# Side-chain replacements in a nanobody directed at a winged helix-turn-helix regulator

The target was a winged helix-turn-helix transcriptional regulator from Eubacteriales.

Target sequence: MVIIYHLSESHVLRFSELKRKMPQITEANLTKELRTLEAYGLIHWEVYREVPPRVEYSLTSIGTKFIPVLEAFETWALEYEAAQIESQS

Starting nanobody (the binder), numbered sequentially along the chain: QVQLVESGGGLVQAGGSLRLSCAASGIISSITRMAWYRQDPGKQRALVARIYLSGYEEYDDSVKGRFTISRDNAKNTVHLQMNSLKPEDTAVYYCNAADSDTYEEYWGQGTQVTVSS

A model of the two together, with the target as the first chain:
């Protein structure tokens, strides 16, 4: 999910740029997350044939439309957390 | 290596239908998206429709509601059902597949679609 937010802010990012924005993630795990997001059609990649090859990632149309869903979930999660704190007073 | 073989192109009258098929062979386990592109004379190839492994479909606005992309994962084939064809749909159509492990893209040789008025 963090990947989707970074792509919404920057529109297009390379692997190295995503890695720098997420320094705690391993390259192997970043690759696996990107592959999963692509398999669901939330992101798209393009390869440019240069040396070394350059790969760029971007959101698909449905990937962009997922941002409001994530924001709504965050709002709900904050309300849930507040309700839990009140019930434990 | 992956090889793509297209079929189903041809001549059709406006308002008619065609079904394009593309079969992928070779080492295909990491093909996560397949697509159809078209090429007009003097222009770059343009996306017509794309389908992802999950079944999510994308379409160029000009073909929405008329064309349907589908994928048979067991046979590693992609189809483009082209309905309500117009003369402006005349082009060479190319099958495309992408490997997410190697970032390789594969292209077919193209199939001509010609729509007469």
């Amino acid at each position: 999910m963090v990947i989707i937010y970074h792509l919404s802010e920057s529109h297009v990012l390379r692997f190295s740029e995503l890695k720098r924005k997420m320094p705690q993630i391993t390259e192997a795990n970043l690759t696996k997350e990107l592959r999963t997001l692509e398999a669901y059609g939330l992101i798209h990649w393009e390869v440019y044939r240069e040396v070394p090859p350059r790969v760029e990632y971007s959101l698909t149309s449905i990937g962009t439309k997922f941002i409001p869903v994530l924001e709504a979930f965050e709002t709900w999660a904050l309300e849930y957390e507040a309700a839990q704190i009140e019930s434990q007073s | 290596q992956v090889q793509l073989v297209e079929s189903g192109g041809g001549l059709v009258q406006a308002g008619g239908s065609l079904r394009l098929s593309c079969a992928a062979s070779g080492i295909i386990s990491s093909i996560t998206r397949m697509a159809w592109y078209r090429q007009d004379p003097g222009k770059q190839r343009a996306l017509v429709a794309r389908i992802y492994l999950s079944g999510y479909e994308e379409y160029d606005d000009s073909v929405k509601g008329r064309f349907t992309i589908s994928r048979d994962n067991a046979k590693n084939t992609v189809h483009l059902q082209m309905n309500s064809l117009k003369p402006e749909d005349t082009a060479v159509y190319y099958c495309n597949a992408a490997d997410s492990d190697t970032y390789e893209e594969y292209w077919g040789q193209g199939t001509q679609v010609t729509v007469s008025s």

All structures and binding outcomes were computed, and none was checked by experiment.

## 1. Asp99Pro + Tyr103Arg

Asp99Pro + Tyr103Arg, both in the binder's CDR3 loop, was predicted to diminish binding. In the starting design, Asp99 only grazed target Trp45, whereas Tyr103 lay against target Trp45, Val55 and Tyr57 and hydrogen-bonded to Tyr57. The variant could not be placed reliably. Arginine may have suited this hydrophobic patch poorly, or proline may have distorted the loop. The starting design remained the parent, the best design so far.

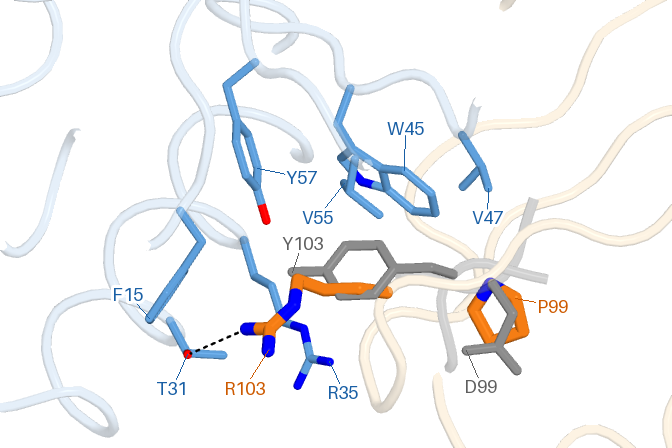
Tyr103Arg and Asp99Pro near target Trp45, Val55 and Tyr57, with old side chains in gray, new ones in orange and target residues in blue. Only one of the repeated predictions is pictured each time, with dashes for its possible hydrogen bonds; a bond that most other predictions lack is treated as absent in the text.

## 2. Ser54Met + Tyr56Ile

The CDR2 pair Ser54Met + Tyr56Ile gave a better predicted binder and became the parent. Met54 kept the backbone hydrogen bond to target Ala39 and packed against Ala39 and Tyr40, giving up serine's other bonds to their backbone. Ile56 touched target Gly41, whereas tyrosine had touched Ile62. Binder Arg33 and Tyr52 both gained contact with target His44, Tyr52 by a hydrogen bond, and Tyr52 also reached target Thr60. The loop may therefore have settled more closely.

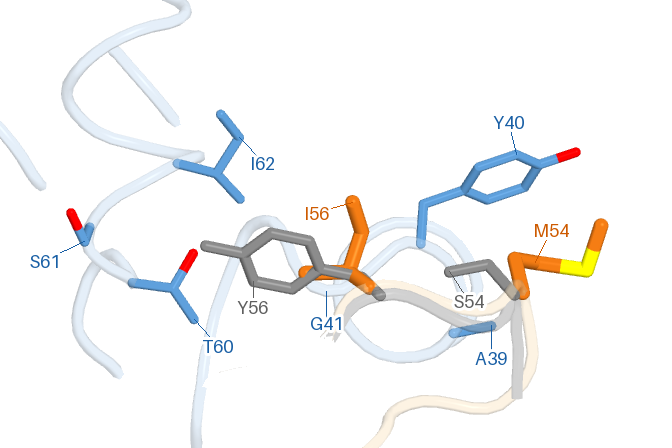
Ser54Met and Tyr56Ile beside target Ala39, Tyr40, Gly41 and Ile62.

## 3. Ser100Lys + Tyr103Gly

With Ser100Lys + Tyr103Gly, predicted affinity decreased, and the parent was kept. Ser100 had packed against and hydrogen-bonded to target Arg35; lysine made only a backbone hydrogen bond and brought a like charge. Gly103 lost tyrosine's packing on target Trp45, Val47 and Val55 and its bond to Tyr57. Binder Ala98 also left target Trp45. Uncovering the hydrophobic patch was a plausible cause.

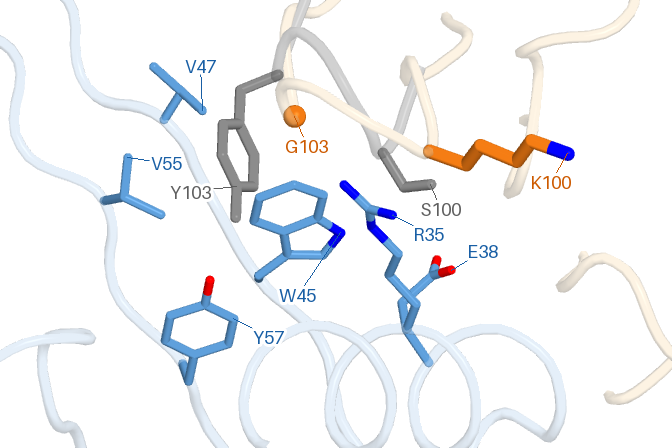
Tyr103Gly and Ser100Lys with target Arg35, Trp45, Val47, Val55 and Tyr57.

## 4. Glu58Tyr + Ser100Glu

Glu58Tyr + Ser100Glu was computed to be unfavorable and was dropped. In CDR2, Tyr58 added hydrogen bonds to target Thr60 and the Gly41 backbone, but binder Tyr52 lost contact with Thr60. Glu100 rested on target Arg35 without serine's hydrogen bond or a salt bridge, and sat near the like-charged target Glu38. These costs may have outweighed the new bonds.

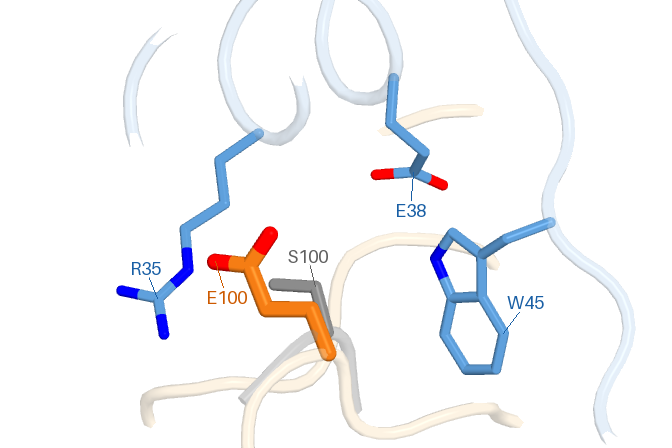
Ser100Glu near target Arg35, Glu38 and Trp45.

## 5. Met54Ser + Glu105Leu

Met54Ser + Glu105Leu left predicted affinity essentially unchanged, so the parent stood. Ser54 recovered its hydrogen bonds to the backbone of target Ala39 and Tyr40 but no longer packed on Ala39. In CDR3, Leu105 removed a negative charge near target Glu46 and packed against target Trp45 and Val47. Either both replacements were nearly neutral or their effects canceled.

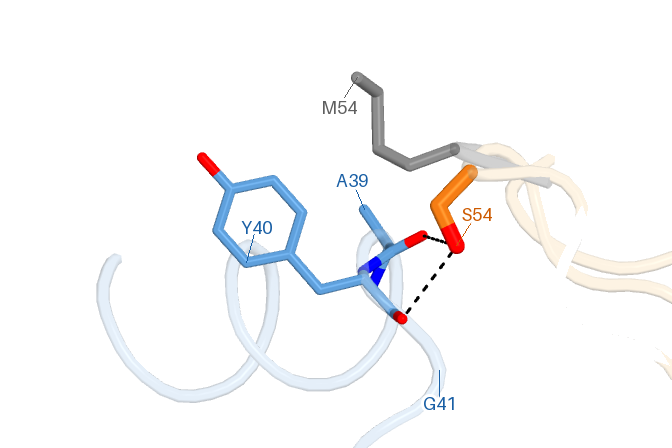
Met54Ser beside target Ala39, Tyr40 and Gly41.

## 6. Leu53Tyr + Asp101Ala

Leu53Tyr + Asp101Ala was computed to be about neutral and was not adopted. In CDR2, Tyr53 matched leucine's packing and backbone hydrogen bond with target Ala39. In CDR3, Ala101 gave up aspartate's salt bridge to target Arg35 and hardly reached it. The bridge thus seemed dispensable here, unless tyrosine compensated for its loss.

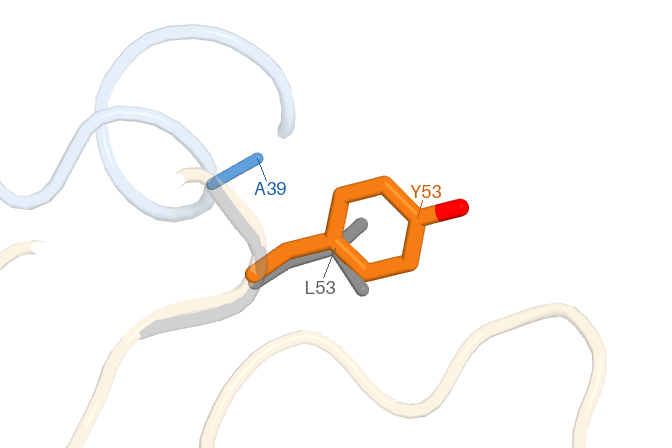
Leu53Tyr next to target Ala39.

## 7. Tyr52Arg + Glu58Tyr

Tyr52Arg + Glu58Tyr produced a much poorer predicted binder, with no dependable binding arrangement, and was discarded. The parent's Tyr52 packed on target Glu38, Gly41 and Thr60 and hydrogen-bonded to His44, while its Glu58 touched Thr60. Because Tyr58 had been compatible with a defined complex in variant 4, exchanging the ring at 52 for a flexible, charged chain was the likelier cause.

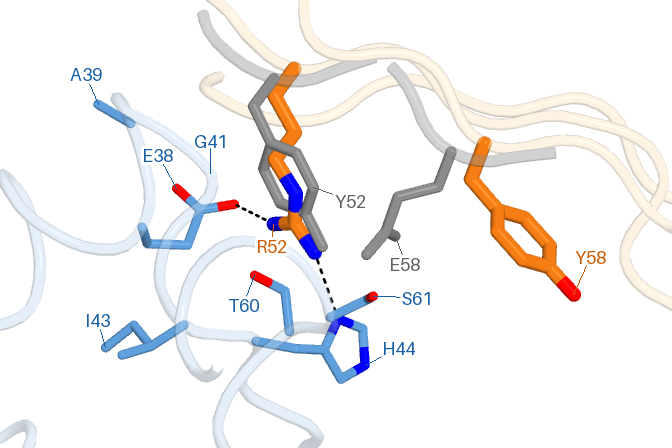
Tyr52Arg and Glu58Tyr with target Glu38, Gly41, His44 and Thr60.

## 8. Tyr52Lys + Ala98Ser

Tyr52Lys + Ala98Ser was predicted to diminish binding sharply and was set aside. The nanobody's position became uncertain. Lysine probably could not reproduce tyrosine's flat contact with target Glu38 and Gly41, despite a charge opposite to Glu38. Serine also put a polar group in CDR3 where alanine had rested on target Trp45.

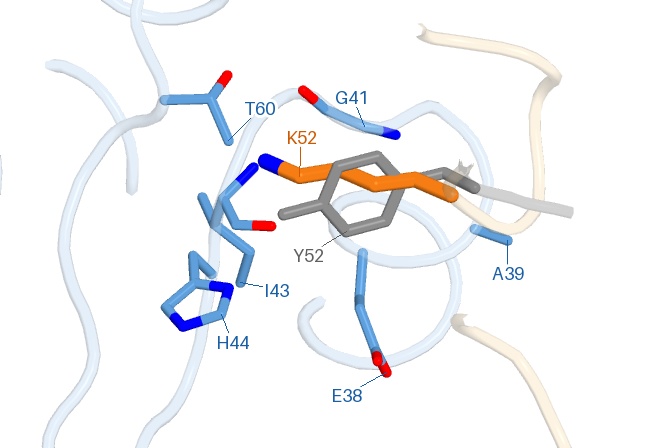
Tyr52Lys, overlaid on the parent's pose, with target Glu38, Gly41, His44 and Thr60.

## 9. Glu58Gln + Glu105Phe

After Glu58Gln + Glu105Phe, predicted affinity decreased, and the parent was retained. Gln58 only brushed target Thr60, on which glutamate had packed. Phe105 removed the like charge near target Glu46 and reached Trp45, but not Val47 as leucine had. Binder Arg33, Tyr52 and Ser100 each lost a contact, with target His44, Thr60 and Arg35 respectively, suggesting a wider loosening.

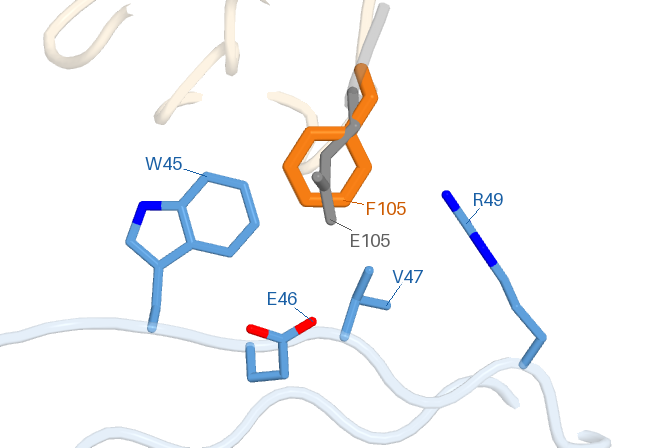
Glu105Phe near target Trp45, Glu46 and Val47.

## 10. Ile56Phe + Asp101Tyr + Tyr103Trp

Ile56Phe + Asp101Tyr + Tyr103Trp was a poorer predicted binder and was not pursued. Phe56 added target Ile62 to the Gly41 contact. Tyr101 traded the salt bridge to target Arg35 for packing on Arg35 and Thr31. Trp103 reached target Phe15 and lost Val47, while keeping Trp45, Val55 and the bond to Tyr57. The larger rings found new partners, so the contacts did not clearly explain the decline.

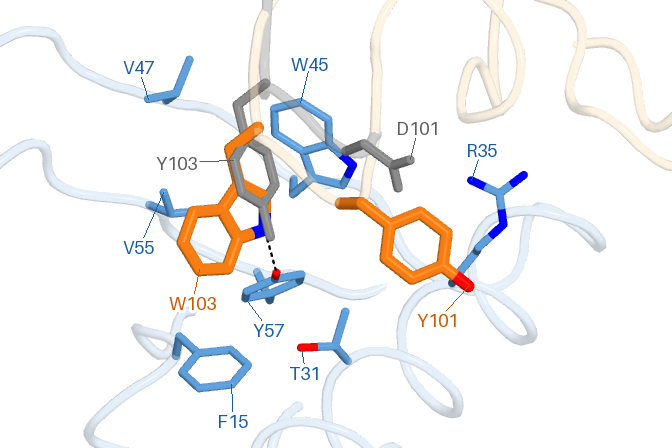
Tyr103Trp and Asp101Tyr with target Phe15, Thr31, Arg35, Trp45 and Tyr57.

## 11. Arg33Leu + Leu53Pro

Arg33Leu + Leu53Pro was computed to be strongly unfavorable, leaving the parent in place. No credible complex emerged. In CDR1, Arg33 had packed on target His44 and Trp45 and hydrogen-bonded to His44 and the Trp45 backbone, bonds that a leucine side chain cannot make. Proline lacks an amide hydrogen and may have disrupted the backbone pairing of position 53 with target Ala39.

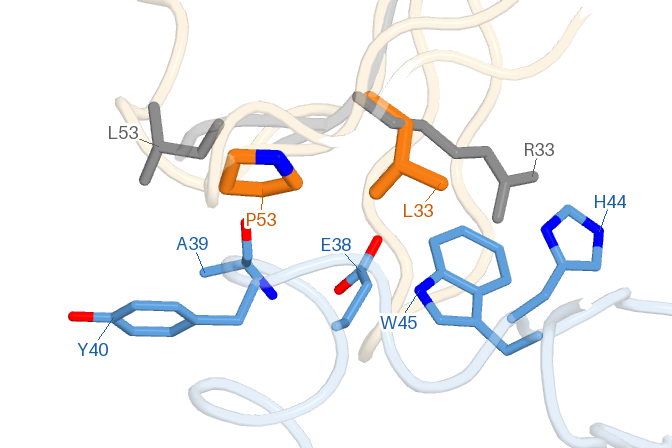
Arg33Leu and Leu53Pro, overlaid on the parent's pose, with target Ala39, His44 and Trp45.

## 12. Ile28Val + Thr32Ser + Asp101Glu

Ile28Val + Thr32Ser + Asp101Glu was predicted to boost binding, and this variant became the parent. In CDR1, position 28 made no lasting target contact before or after, and Ser32 preserved threonine's hydrogen bond to target Glu38. Glu101 packed on target Arg35 in place of aspartate's salt bridge. Binder Arg33 and Ser100 lost hydrogen bonds to target His44 and Arg35, respectively. These contacts did not account for the gain.

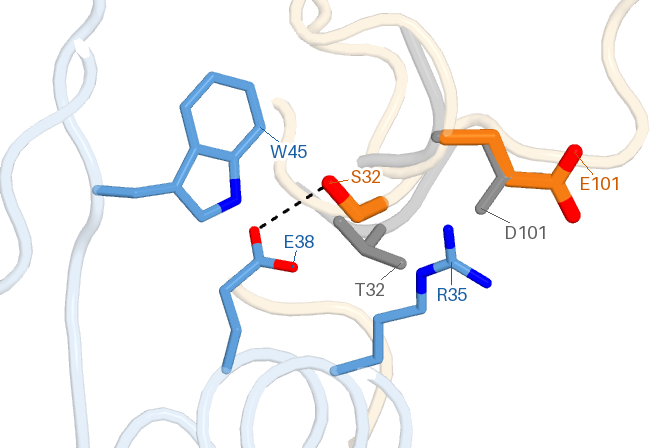
Thr32Ser and Asp101Glu near target Arg35, Glu38 and Trp45.

## 13. Ser100Asp + Glu105Leu

With Ser100Asp + Glu105Leu, predicted affinity increased, and both replacements were carried forward. Ser100 had by now only marginal contacts, whereas Asp100 packed on target Arg35 and formed a salt bridge with it, despite lying near target Glu38. Glutamate had made no such bridge in variant 4. Leu105 again relieved the like charge near target Glu46 and covered Trp45 and Val47, although binder Tyr103 lost Val47. Better charge matching at both positions plausibly helped.

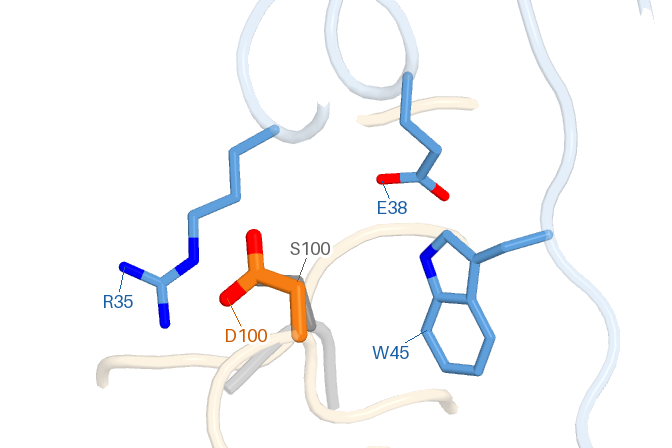
Ser100Asp beside target Arg35, Glu38 and Trp45.

## 14. Tyr52Phe + Ala98Asp + Glu101Asp

Tyr52Phe + Ala98Asp + Glu101Asp gave a far poorer predicted binder that could not be positioned with confidence, and it was rejected. Phenylalanine kept the ring but lacked the hydroxyl for bonding to target His44. Asp98 introduced a charge where alanine had met target Trp45. Glu101 formed a salt bridge with target Arg35 in this parent, but aspartate had done so earlier, making the other two replacements likelier causes.

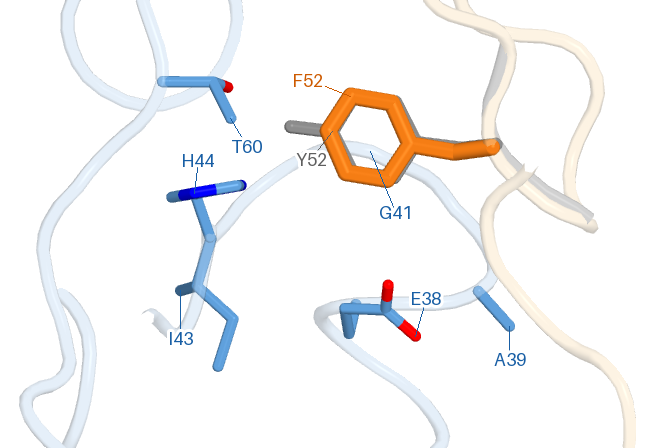
Tyr52Phe, overlaid on the parent's pose, with target Glu38, Gly41, His44 and Thr60.

## 15. Tyr52Asp + Leu53Gln

Tyr52Asp + Leu53Gln was computed to be highly unfavorable and was not kept. No reliable arrangement was found. Aspartate removed the ring and put a negative charge where tyrosine had lain on target Glu38. Glutamine could in principle preserve leucine's backbone bond to target Ala39, but offered a more polar packing surface.

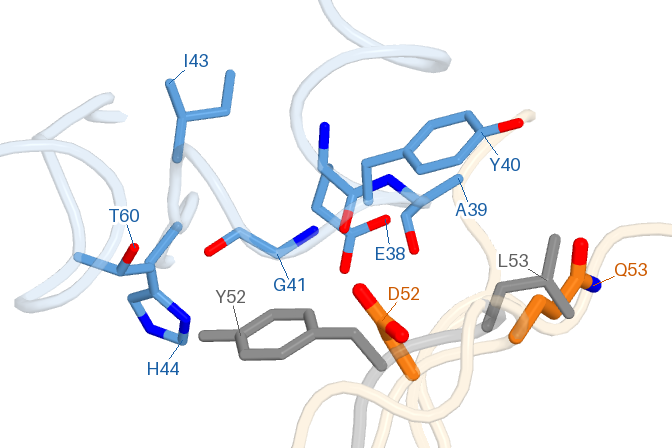
Tyr52Asp and Leu53Gln, overlaid on the parent's pose, with target Glu38, Ala39, Gly41 and His44.

## 16. Met54Ser + Ala98Gly + Leu105Lys

For Met54Ser + Ala98Gly + Leu105Lys, predicted affinity decreased steeply, and the parent stayed. Ser54 gained a hydrogen bond to the target Tyr40 backbone but lost packing on Ala39. Gly98 nearly lost alanine's contact with target Trp45. Lys105 kept Trp45 and formed a salt bridge to target Glu46, but lost Val47. Binder Asp100 no longer bridged to target Arg35, and binder Arg50 left target His44. Since Ser54 had been tolerated in variant 5, the CDR3 replacements were the more probable cause.

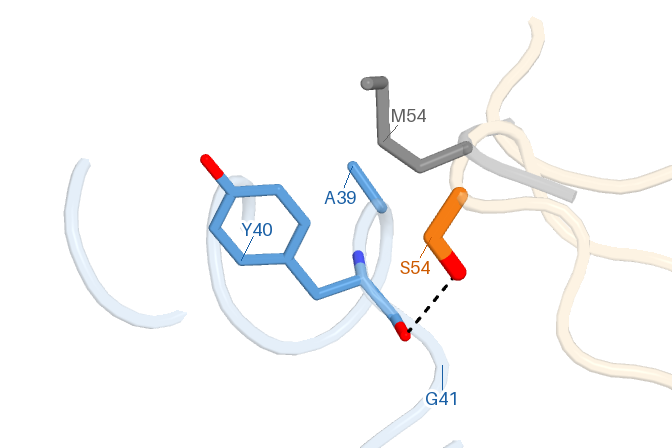
Met54Ser with target Ala39, Tyr40 and Gly41.

## 17. Tyr52His + Glu58His

Tyr52His + Glu58His was predicted to diminish binding greatly and was discarded. The complex was poorly defined. Glu58 had only skimmed target Thr60 and Ser61, so little contact was at stake there. Although aromatic and able to hydrogen-bond, His52 may have been too short to span target Glu38, Gly41, His44 and Thr60 as tyrosine did.

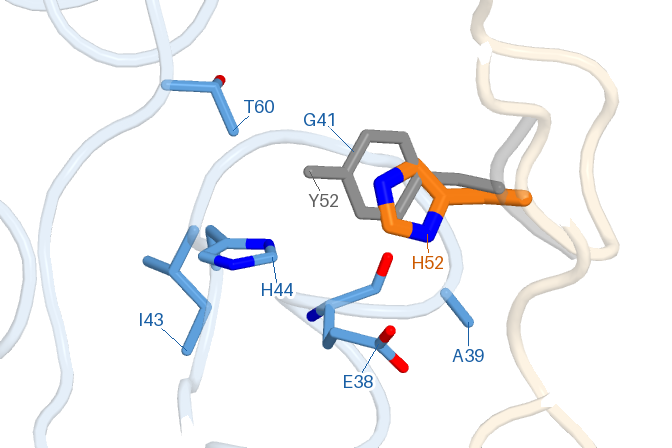
Tyr52His, overlaid on the parent's pose, with target Glu38, Gly41, His44 and Thr60.

## 18. Tyr52Leu + Glu101Leu

Tyr52Leu + Glu101Leu yielded a markedly poorer predicted binder with no trustworthy placement, and the parent was retained. Leucine could supply neither tyrosine's hydrogen bond to target His44 nor glutamate's salt bridge to target Arg35. Uncharged residues at 101 had allowed defined complexes in variants 6 and 10, which again implicated position 52.

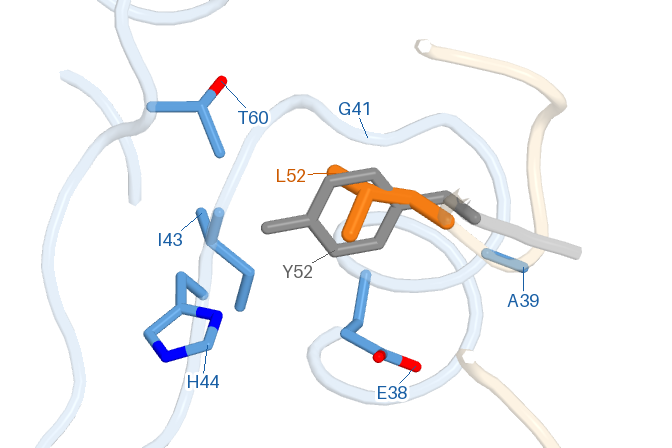
Tyr52Leu, overlaid on the parent's pose, with target Glu38, Gly41, His44 and Thr60.

## Final design

Variant 13 was the best overall, a far better predicted binder than the start, with a confidently modelled interface. It carried Ile28Val + Thr32Ser + Ser54Met + Tyr56Ile + Ser100Asp + Asp101Glu + Glu105Leu.

Final sequence: QVQLVESGGGLVQAGGSLRLSCAASGIVSSISRMAWYRQDPGKQRALVARIYLMGIEEYDDSVKGRFTISRDNAKNTVHLQMNSLKPEDTAVYYCNAADDETYELYWGQGTQVTVSS

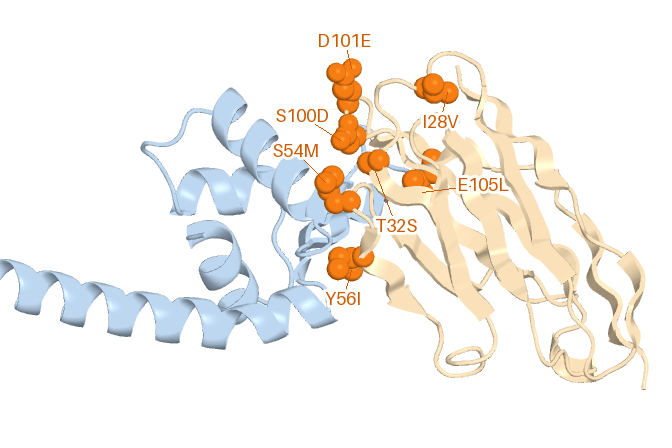
The final complex, with the target in pale blue, the binder in pale orange and side chains differing from the start as orange spheres.

## What the predictions favor

Replacements were always made in combination, so individual preferences remain inferences. The clearest was for tyrosine at binder position 52, with its ring against target Glu38, Gly41 and Thr60 and a hydrogen bond to His44. Every variant that replaced it lost a defined complex. Beside it, the predictions favored keeping the backbone bonds from binder positions 53 and 54 to target Ala39, with leucine or tyrosine at 53, methionine or serine at 54, and isoleucine at 56.

In CDR1, they favored a small hydroxyl side chain at 32 and arginine at 33, both engaging target Glu38. In CDR3, they favored Ala98, Tyr103 and Leu105 over the hydrophobic patch of target Trp45, Val47 and Val55, and acidic residues facing target Arg35, particularly aspartate at 100.

The changes to avoid, on this evidence, were any loss of binder Tyr52, Arg33 or Tyr103, proline at 53 or 99, glycine or polar residues at 98, and lysine or glutamate at 100. An added salt bridge or a larger aromatic ring did not by itself ensure better predicted binding.